# Editing a minibinder against a cyanobacterial N-acetyltransferase domain protein

The target, an N-acetyltransferase domain-containing protein from Cyanobacteriota: MKYSQIQFSQSLADIDLSQLQELFNLAAFWAKGRSIKDWGIALANSEPVISIWDRELLIGFARATSDGIYRATIWDVVIHPDYQGNGLGSKLVETVLSHPRMQKVERVYLMTTHQREFYEKIGFQVNNTTTMVLDNQSNFDAFVSEEICLQESL

The starting binder, 87 residues long: LDVFEGMSPADLKRLEKLLKKAQKKAKKKRRKKRAKGQKPPKGEGAFLSKKERKEVAAILKANGVDPDSDRTQRQLAVLANILVAEQ

This is the structural model for those sequences.
Amino acid sequence: MKYSQIQFSQSLADIDLSQLQELFNLAAFWAKGRSIKDWGIALANSEPVISIWDRELLIGFARATSDGIYRATIWDVVIHPDYQGNGLGSKLVETVLSHPRMQKVERVYLMTTHQREFYEKIGFQVNNTTTMVLDNQSNFDAFVSEEICLQESL
Amino acid sequence: LDVFEGMSPADLKRLEKLLKKAQKKAKKKRRKKRAKGQKPPKGEGAFLSKKERKEVAAILKANGVDPDSDRTQRQLAVLANILVAEQ
């Protein structure tokens, strides 16, 4: 897999939502079972949205929500298990950060349980402030908290 | 996808048929280009031909939707992707 023709895309039209769902079912236990329609809504309200392709196969994904000036958050960073350990995760995050919607934002956030060192090498710092969360999903017993949506497969 | 909420049901159905057909065609082209190591065209409206773009714009304008806004173009792409994935 190390010599494949890997291409980055910033186009929503390029994203095969079936493959996106399959990638997250495979590599992102915390985000299994997201519907095609909900993915569409999330993507329509995210910018940038970056996908990585090895020919026809979706092998990486990240999205961000940003006001363009003050605050942004990176969400849903995933690399296909067969493509991890090759620097693609770093390039993916750096591609998100270099996007015009992200470059001038005062602070960029993300949540990670197991990838602190990886993000620190890119320039993130552990946030010493306390975050607050409100769970609006009182009828969803199977869902995990949003602060665990990022995963370690980089 | 709020851009489309005010459209007549008939026009929305026409739009959806156009988008689904165009995206299936564009998806097939992207697969072939990627198999050959070539980059597909970029841009949110790139899945539409020049003729298809004009037809989509006409439907949108008839319903008071700005076909050229970034918001509209992004939602067109997402709607097309949903329609192909849910077939």
């Amino acid at each position: 897999m190390k010599y494949s023709q890997i291409q980055f895309s910033q186009s929503l039209a390029d994203i095969d939502l079936s493959q996106l769902q399959e990638l997250f079912n495979l590599a992102a236990f915390w985000a299994k079972g997201r519907s095609i329609k909900d993915w569409g809504i999330a993507l329509a309200n995210s910018e940038p949205v970056i996908s990585i392709w090895d020919r026809e196969l979706l092998i990486g994904f990240a999205r961000a929500t940003s006001d363009g000036i003050y605050r942004a958050t990176i969400w849903d960073v995933v690399i296909h298990p067969d493509y991890q350990g090759n620097g693609l995760g770093s390039k993916l995050v750096e591609t998100v950060l270099s996007h015009p919607r992200m470059q001038k934002v005062e602070r960029v956030y993300l949540m990670t349980t197991h990838q602190r060192e990886f993000y620190e090498k890119i320039g993130f710092q552990v946030n010493n402030t306390t975050t607050m969360v409100l769970d609006n999903q009182s009828n969803f017993d199977a869902f995990v908290s949003e602060e665990i949506c990022l995963q370690e497969s980089l | 996808l709020d851009v489309f909420e005010g459209m007549s049901p008939a026009d929305l159905k026409r739009l959806e048929k156009l988008l689904k057909k165009a995206q299936k065609k564009a998806k097939k082209k992207r697969r072939k280009k990627r198999a050959k190591g070539q980059k597909p065209p970029k841009g949110e409206g790139a899945f539409l031909s020049k003729k298809e773009r004009k037809e989509v714009a006409a439907i949108l304008k008839a319903n008071g939707v700005d076909p050229d806004s970034d918001r509209t173009q992004r939602q067109l792409a997402v709607l097309a992707n949903i329609l192909v994935a849910e077939q």

The site centers on a target loop, Gln10 to Asp16, which offers backbone groups, the nonpolar Leu12 and Ala13, and the acidic Asp14 and Asp16. Binder helix 1 meets this loop and reaches target Trp53, Arg55 and Glu56. Binder helix 3 meets both the loop and the target stretch from Ile36 to Glu47.

All structures and outcomes here are inferred from a structure prediction model's assessment of the interface, not measured. Each variant is made from the running best, initially the starting binder. Residues belong to the binder unless marked as the target's.

## Glycine in place of Arg74, valine in place of Ala77

In helix 3, Arg74 rests against target Leu12 and hydrogen-bonds to the backbone of target Leu43 and Ser46. Ala77 touches target Leu12 and Ala13. The variant comes out far behind in the prediction. Valine keeps alanine's contacts, while glycine only grazes the target, making the missing arginine the likelier cause.

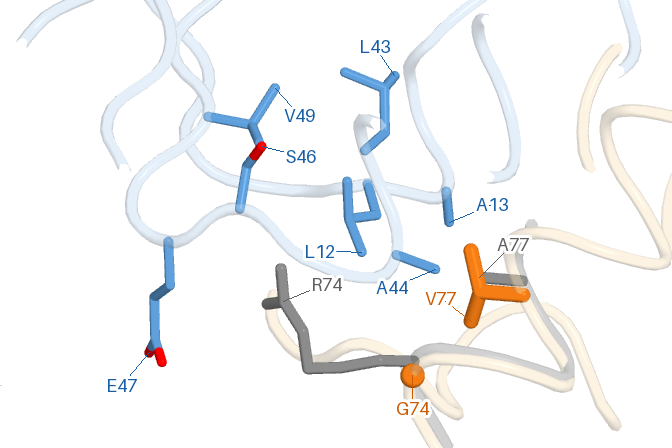
Glycine in place of Arg74 and valine in place of Ala77 near target Leu12 and Ala13, with old side chains gray, new ones orange and target residues blue. Only one of the repeated predictions is pictured each time, with dashes for its possible hydrogen bonds; some don't hold up in repeat predictions, and the text doesn't count them.

## Lysine in place of Arg34, tyrosine in place of Arg74

Arg34, in helix 1, forms a salt bridge with target Asp14 and lies against target Trp53 and Arg55, while Arg74 bonds to target backbone. By the model, this variant is far less likely to bind. It cannot be placed reliably, so its contacts cannot tell us which edit is responsible.

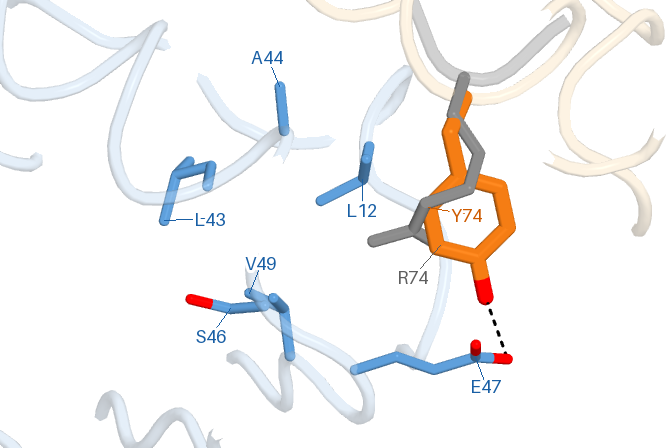
Tyrosine in place of Arg74, with target Leu12, Leu43 and Ser46.

## Arginine in place of Lys27, leucine in place of Ile82

Lys27 in helix 1 pairs with target Asp16, and Ile82 in helix 3 covers target Gly40. Together the edits are predicted to be harmless, but they bring no gain and are not kept. Arginine preserves the salt bridge and bonds to the backbone of target Ile15. Leucine shifts to target Leu17 and Ile36, while Ala85 and Glu86 lose contact with the latter. Gains and losses may cancel.

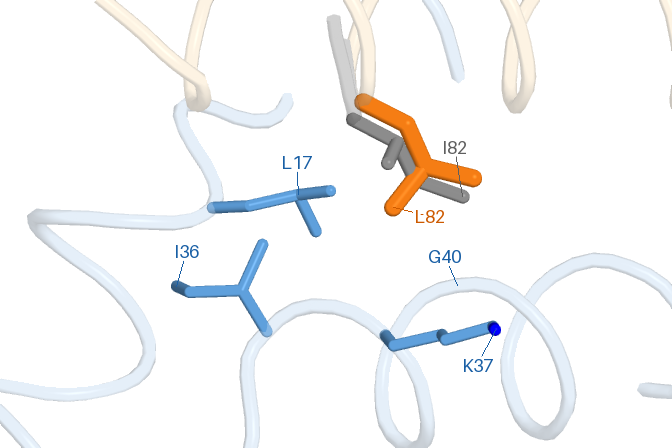
Leucine in place of Ile82, with target Leu17, Ile36 and Gly40.

## Aspartate in place of Gln38, phenylalanine in place of Arg74

The loop residue Gln38 only brushes target Gln7, whereas Arg74 bonds to target Leu43 and Ser46. The pair is predicted to be very harmful, and no dependable binding arrangement emerges. Phenylalanine's ring cannot supply arginine's hydrogen bonds or charge, though the aspartate may also contribute.

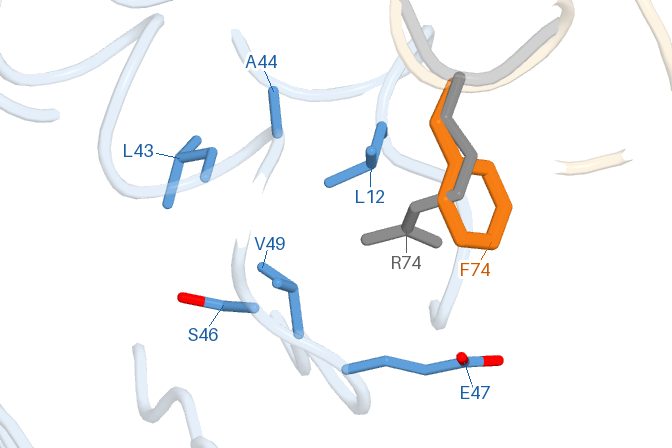
Phenylalanine in place of Arg74, with target Leu12, Leu43 and Ser46.

## Lysine in place of Arg31, glutamine in place of Ala85

Arg31 in helix 1 touches target Glu56, and Ala85, late in helix 3, touches target Ile36. This variant falls behind in the prediction. Both contacts survive, and glutamine adds a hydrogen bond to target Asp16, but Ile82 and Glu86 lose their packing. The longer side chain may unseat the end of the helix.

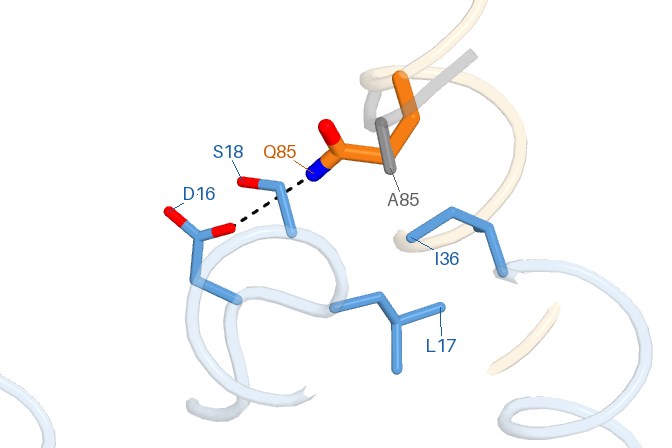
Glutamine in place of Ala85, with target Asp16 and Ile36.

## Aspartate in place of Lys39, tryptophan in place of Arg74

Lys39 skims target Gln7 from a loop, and Arg74 spans target Leu12, Leu43 and Ser46. The model finds binding much less likely. Yet tryptophan retains those contacts and adds target Ala44 and Glu47. Charge may matter more than coverage, since both edits remove a positive group from a binder facing an acidic site.

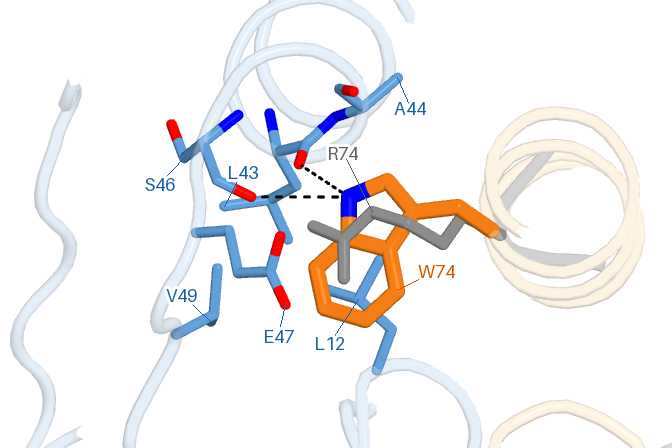
Tryptophan in place of Arg74, with target Leu12, Ala44 and Glu47.

## Tryptophan in place of Glu44, histidine in place of Asn81

Glu44, in a loop, hydrogen-bonds to the backbone of target Leu12. Asn81, in helix 3, bonds to the backbone of target Leu12 and Ile15 and touches target Leu17. These edits are predicted to be harmful. Histidine keeps asparagine's bonds, but tryptophan scarcely reaches the target, and Gln23 loses its bond to target Ala13. The added bulk may disturb the fit around the target loop.

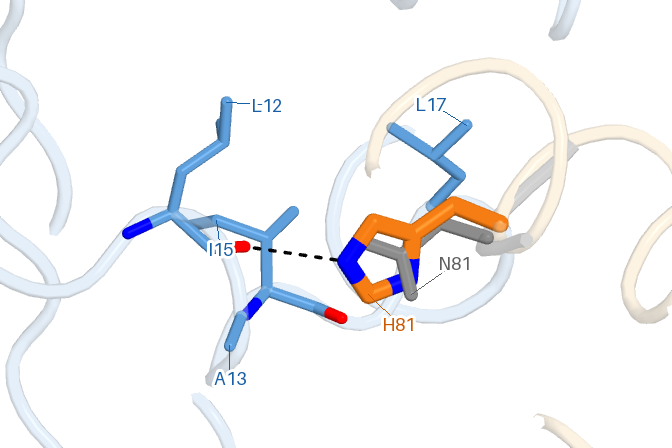
Histidine in place of Asn81, with target Leu12, Ile15 and Leu17.

## Aspartate in place of Gln23, arginine in place of Lys42

Gln23 in helix 1 hydrogen-bonds to the backbone of target Ala13; the loop residue Lys42 has no lasting contact. The variant is less likely to bind, by the model. Aspartate cannot donate that bond, and Lys27 loses its salt bridge to target Asp16. A negative charge probably suits this acidic loop poorly.

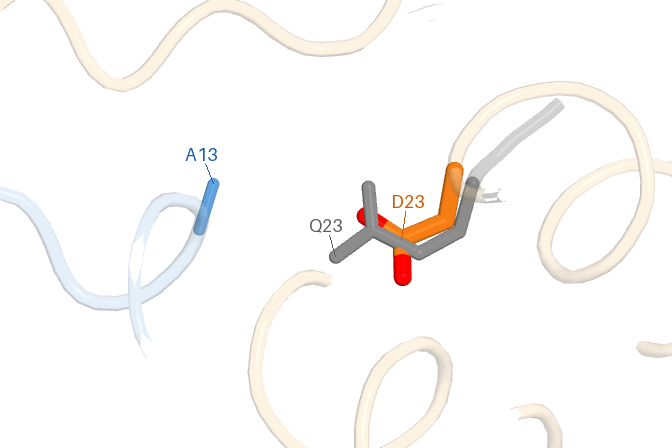
Aspartate in place of Gln23, with target Ala13.

## Alanine in place of Gln23, phenylalanine in place of Asn81

Both original amides bond to the target loop's backbone. The prediction puts this variant far behind, with its placement uncertain. Neither new side chain can make those bonds, and phenylalanine may also crowd the loop, but the effects cannot be separated.

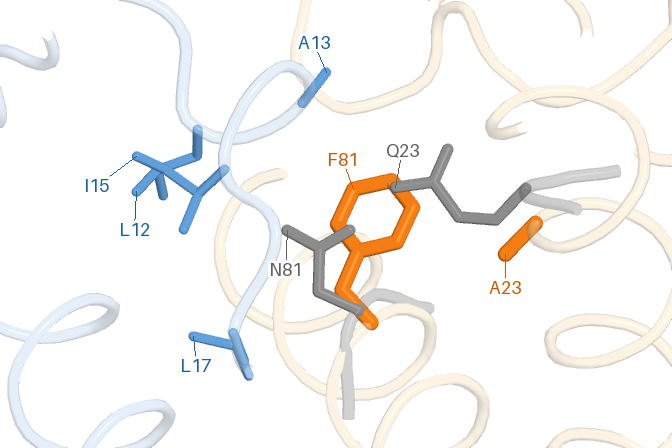
Phenylalanine in place of Asn81 and alanine in place of Gln23, with target Leu12, Ala13 and Ile15.

## Glutamine in place of Ala35, tyrosine in place of Phe47

Ala35, late in helix 1, bonds through its backbone to target Arg55. Phe47 leans on target Ala13 from a loop. The variant comes out about level in the prediction and is not kept. Tyrosine preserves the ring's contact, while glutamine loses the backbone bond, which therefore seems dispensable.

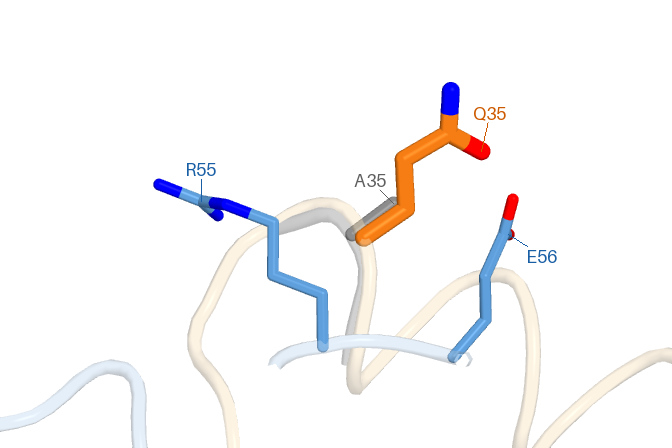
Glutamine in place of Ala35, with target Arg55 and Glu56.

## Lysine in place of Leu1, tyrosine in place of Lys27

The terminal Leu1 grazes target Ala44, and Lys27 pairs with target Asp16. By the model, binding is about as likely as before, so the running best stands. Lys1 finds no steady partner. Tyrosine lies against target Asp16 and bonds to the backbone of target Ile15, perhaps making up for the salt bridge.

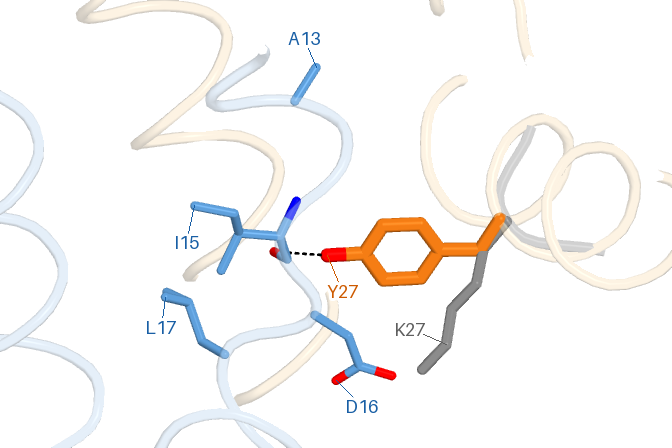
Tyrosine in place of Lys27, with target Ile15 and Asp16.

## Isoleucine in place of Leu18, lysine in place of Gln23

In helix 1, Leu18 has no persistent target contact, while Gln23 bonds to the backbone of target Ala13. This variant comes out ahead in the prediction and becomes the running best. Lysine keeps the bond. Arg34 and Pro40 gain contacts with target Asp14, although Arg30 and Ala77 lose some of theirs with the loop. Positive charge near the acidic loop is a plausible benefit, but Ile18 may share the credit.

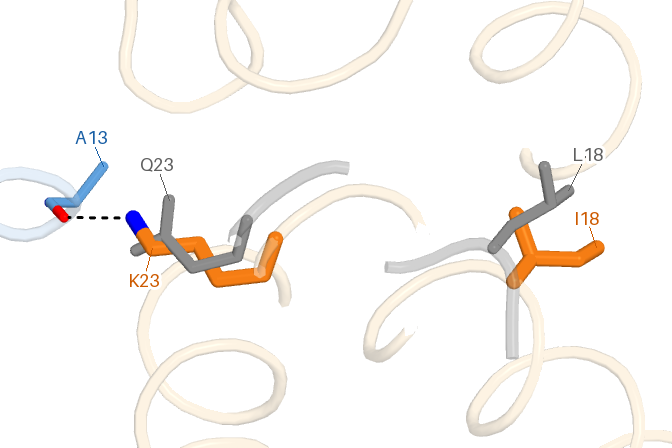
Lysine in place of Gln23 and isoleucine in place of Leu18, with target Ala13.

## Methionine in place of Arg74, valine in place of Ala85

Arg74 now touches target Leu12 and Glu47 and bonds to the backbone of target Ser46; Ala85 still meets target Ile36. The edits are predicted to be very harmful, leaving the binder's position unresolved. Methionine is long but uncharged, and branched valine is less suited to a helix than alanine. Either could contribute.

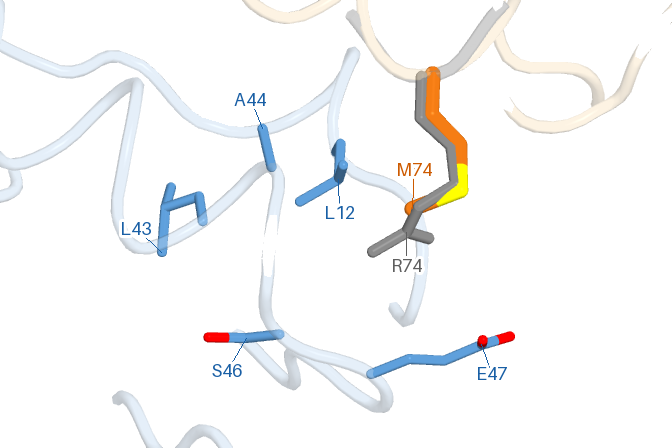
Methionine in place of Arg74, with target Leu12, Ser46 and Glu47.

## Asparagine in place of Arg34, aspartate in place of Glu44

Arg34 links target Asp14 with target Trp53, Arg55 and Glu56. Glu44 bonds to the backbone of target Leu12 and Ala13. Binding becomes far less likely, by the model. The binder shifts, with Asn34 touching only target Glu56 and Asp44 just brushing target Ser11. Both side chains appear too short for the former partners, even though aspartate conserves the charge.

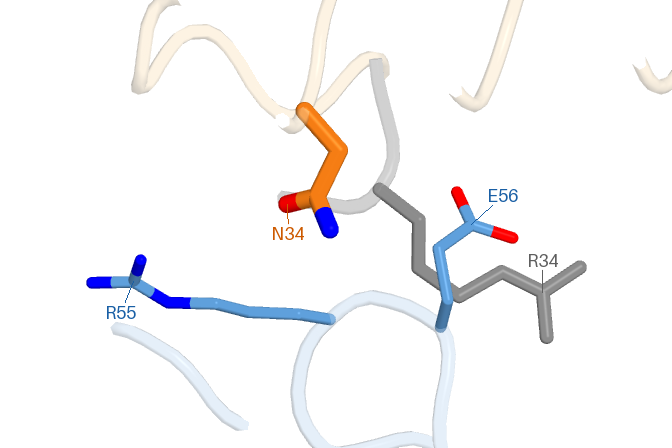
Asparagine in place of Arg34 near target Arg55 and Glu56, with the old binder overlaid on the new pose.

## Phenylalanine in place of Lys27, aspartate in place of Asn81

Lys27 pairs with target Asp16, and Asn81 bonds to the backbone of target Leu12 and Ile15. The variant lands far behind in the prediction. Phenylalanine rests on target Ile15 and Asp16, aspartate loses the backbone bonds, and Arg34 lets go of target Asp14. Since position 27 tolerates tyrosine, suspicion falls on Asp81, which has asparagine's shape but lacks its hydrogen-bond donor.

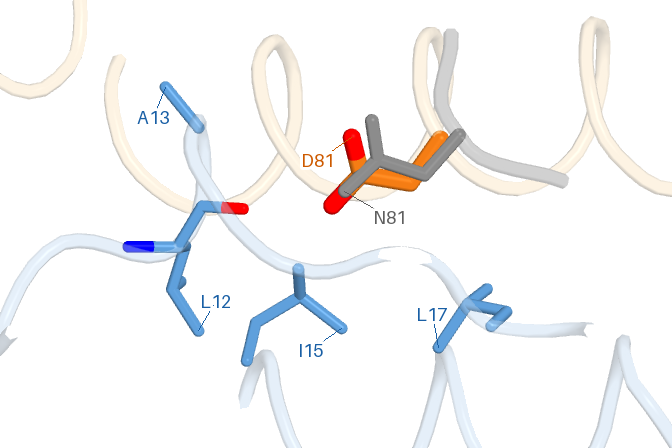
Aspartate in place of Asn81, with target Leu12, Ile15 and Leu17.

## Proline in place of Lys39, leucine in place of Gly45

Of these loop residues, Lys39 lightly touches target Gln7 and Gly45 has no stable contact. The pair is predicted to be helpful and joins the running best. The contacts are unchanged and do not explain the gain. Adding proline and removing glycine both restrict backbone motion, so either might steady the loop carrying Glu44.

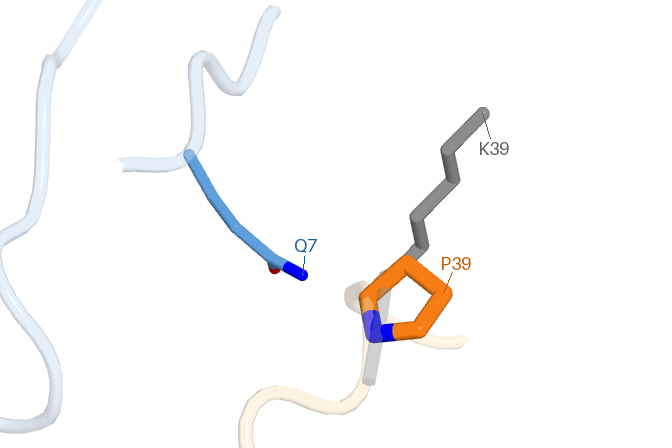
Proline in place of Lys39, with target Gln7.

## Alanine in place of Arg34, leucine in place of Ala35

Arg34 holds target Asp14 and lies along target Trp53, Arg55 and Glu56, the last also touched by Ala35. This variant comes out behind in the prediction. Ala34 keeps only the contact with target Glu56, leucine has no steady partner, and Arg30 also loses its salt bridge to target Asp14. Leaving that acid unpaired probably contributes.

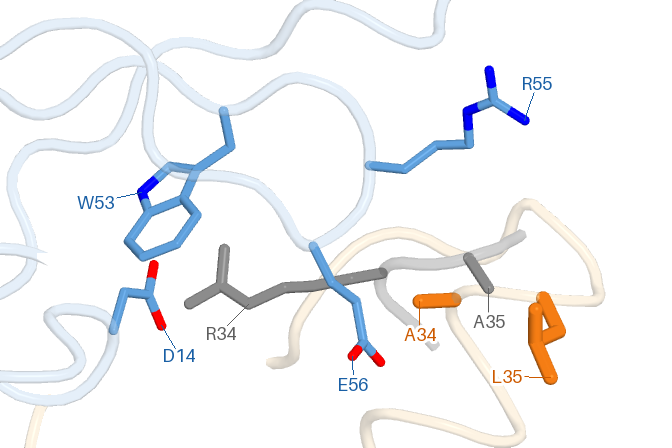
Alanine in place of Arg34 and leucine in place of Ala35, with target Asp14, Trp53, Arg55 and Glu56.

## The final design and what the target wants

The best design carries Ile18, Lys23, Pro39 and Leu45. By the model, it is far more likely to bind than the starting binder, and its interface is predicted with confidence.

Its sequence: LDVFEGMSPADLKRLEKILKKAKKKAKKKRRKKRAKGQPPPKGELAFLSKKERKEVAAILKANGVDPDSDRTQRQLAVLANILVAEQ

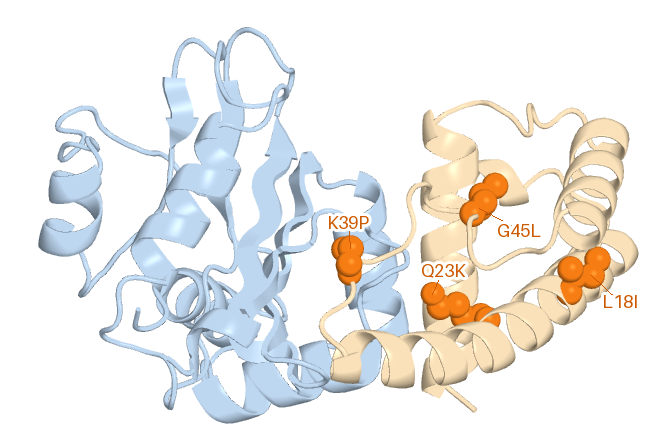
The final complex, with the target pale blue, the binder pale orange and side chains that differ from the start as orange spheres.

The predictions favor a binder that hydrogen-bonds to the target loop's backbone and meets its acids with positive charge. That means a donor such as asparagine at position 81, the reach of glutamate at 44, lysine at 23, and arginine at 34 against target Asp14. They also favor arginine at 74, between target Leu12 and Glu47, since every variant replacing it falls far behind. A small residue at 85 and a less flexible loop through 39 and 45 appear useful, while position 27 accepts arginine or tyrosine.

The predictions argue against acidic residues at 23 and 81, shorter side chains at 34 and 44, and uncharged replacements at 74, however well they pack. Because every edit comes paired with another, each of these preferences remains an inference.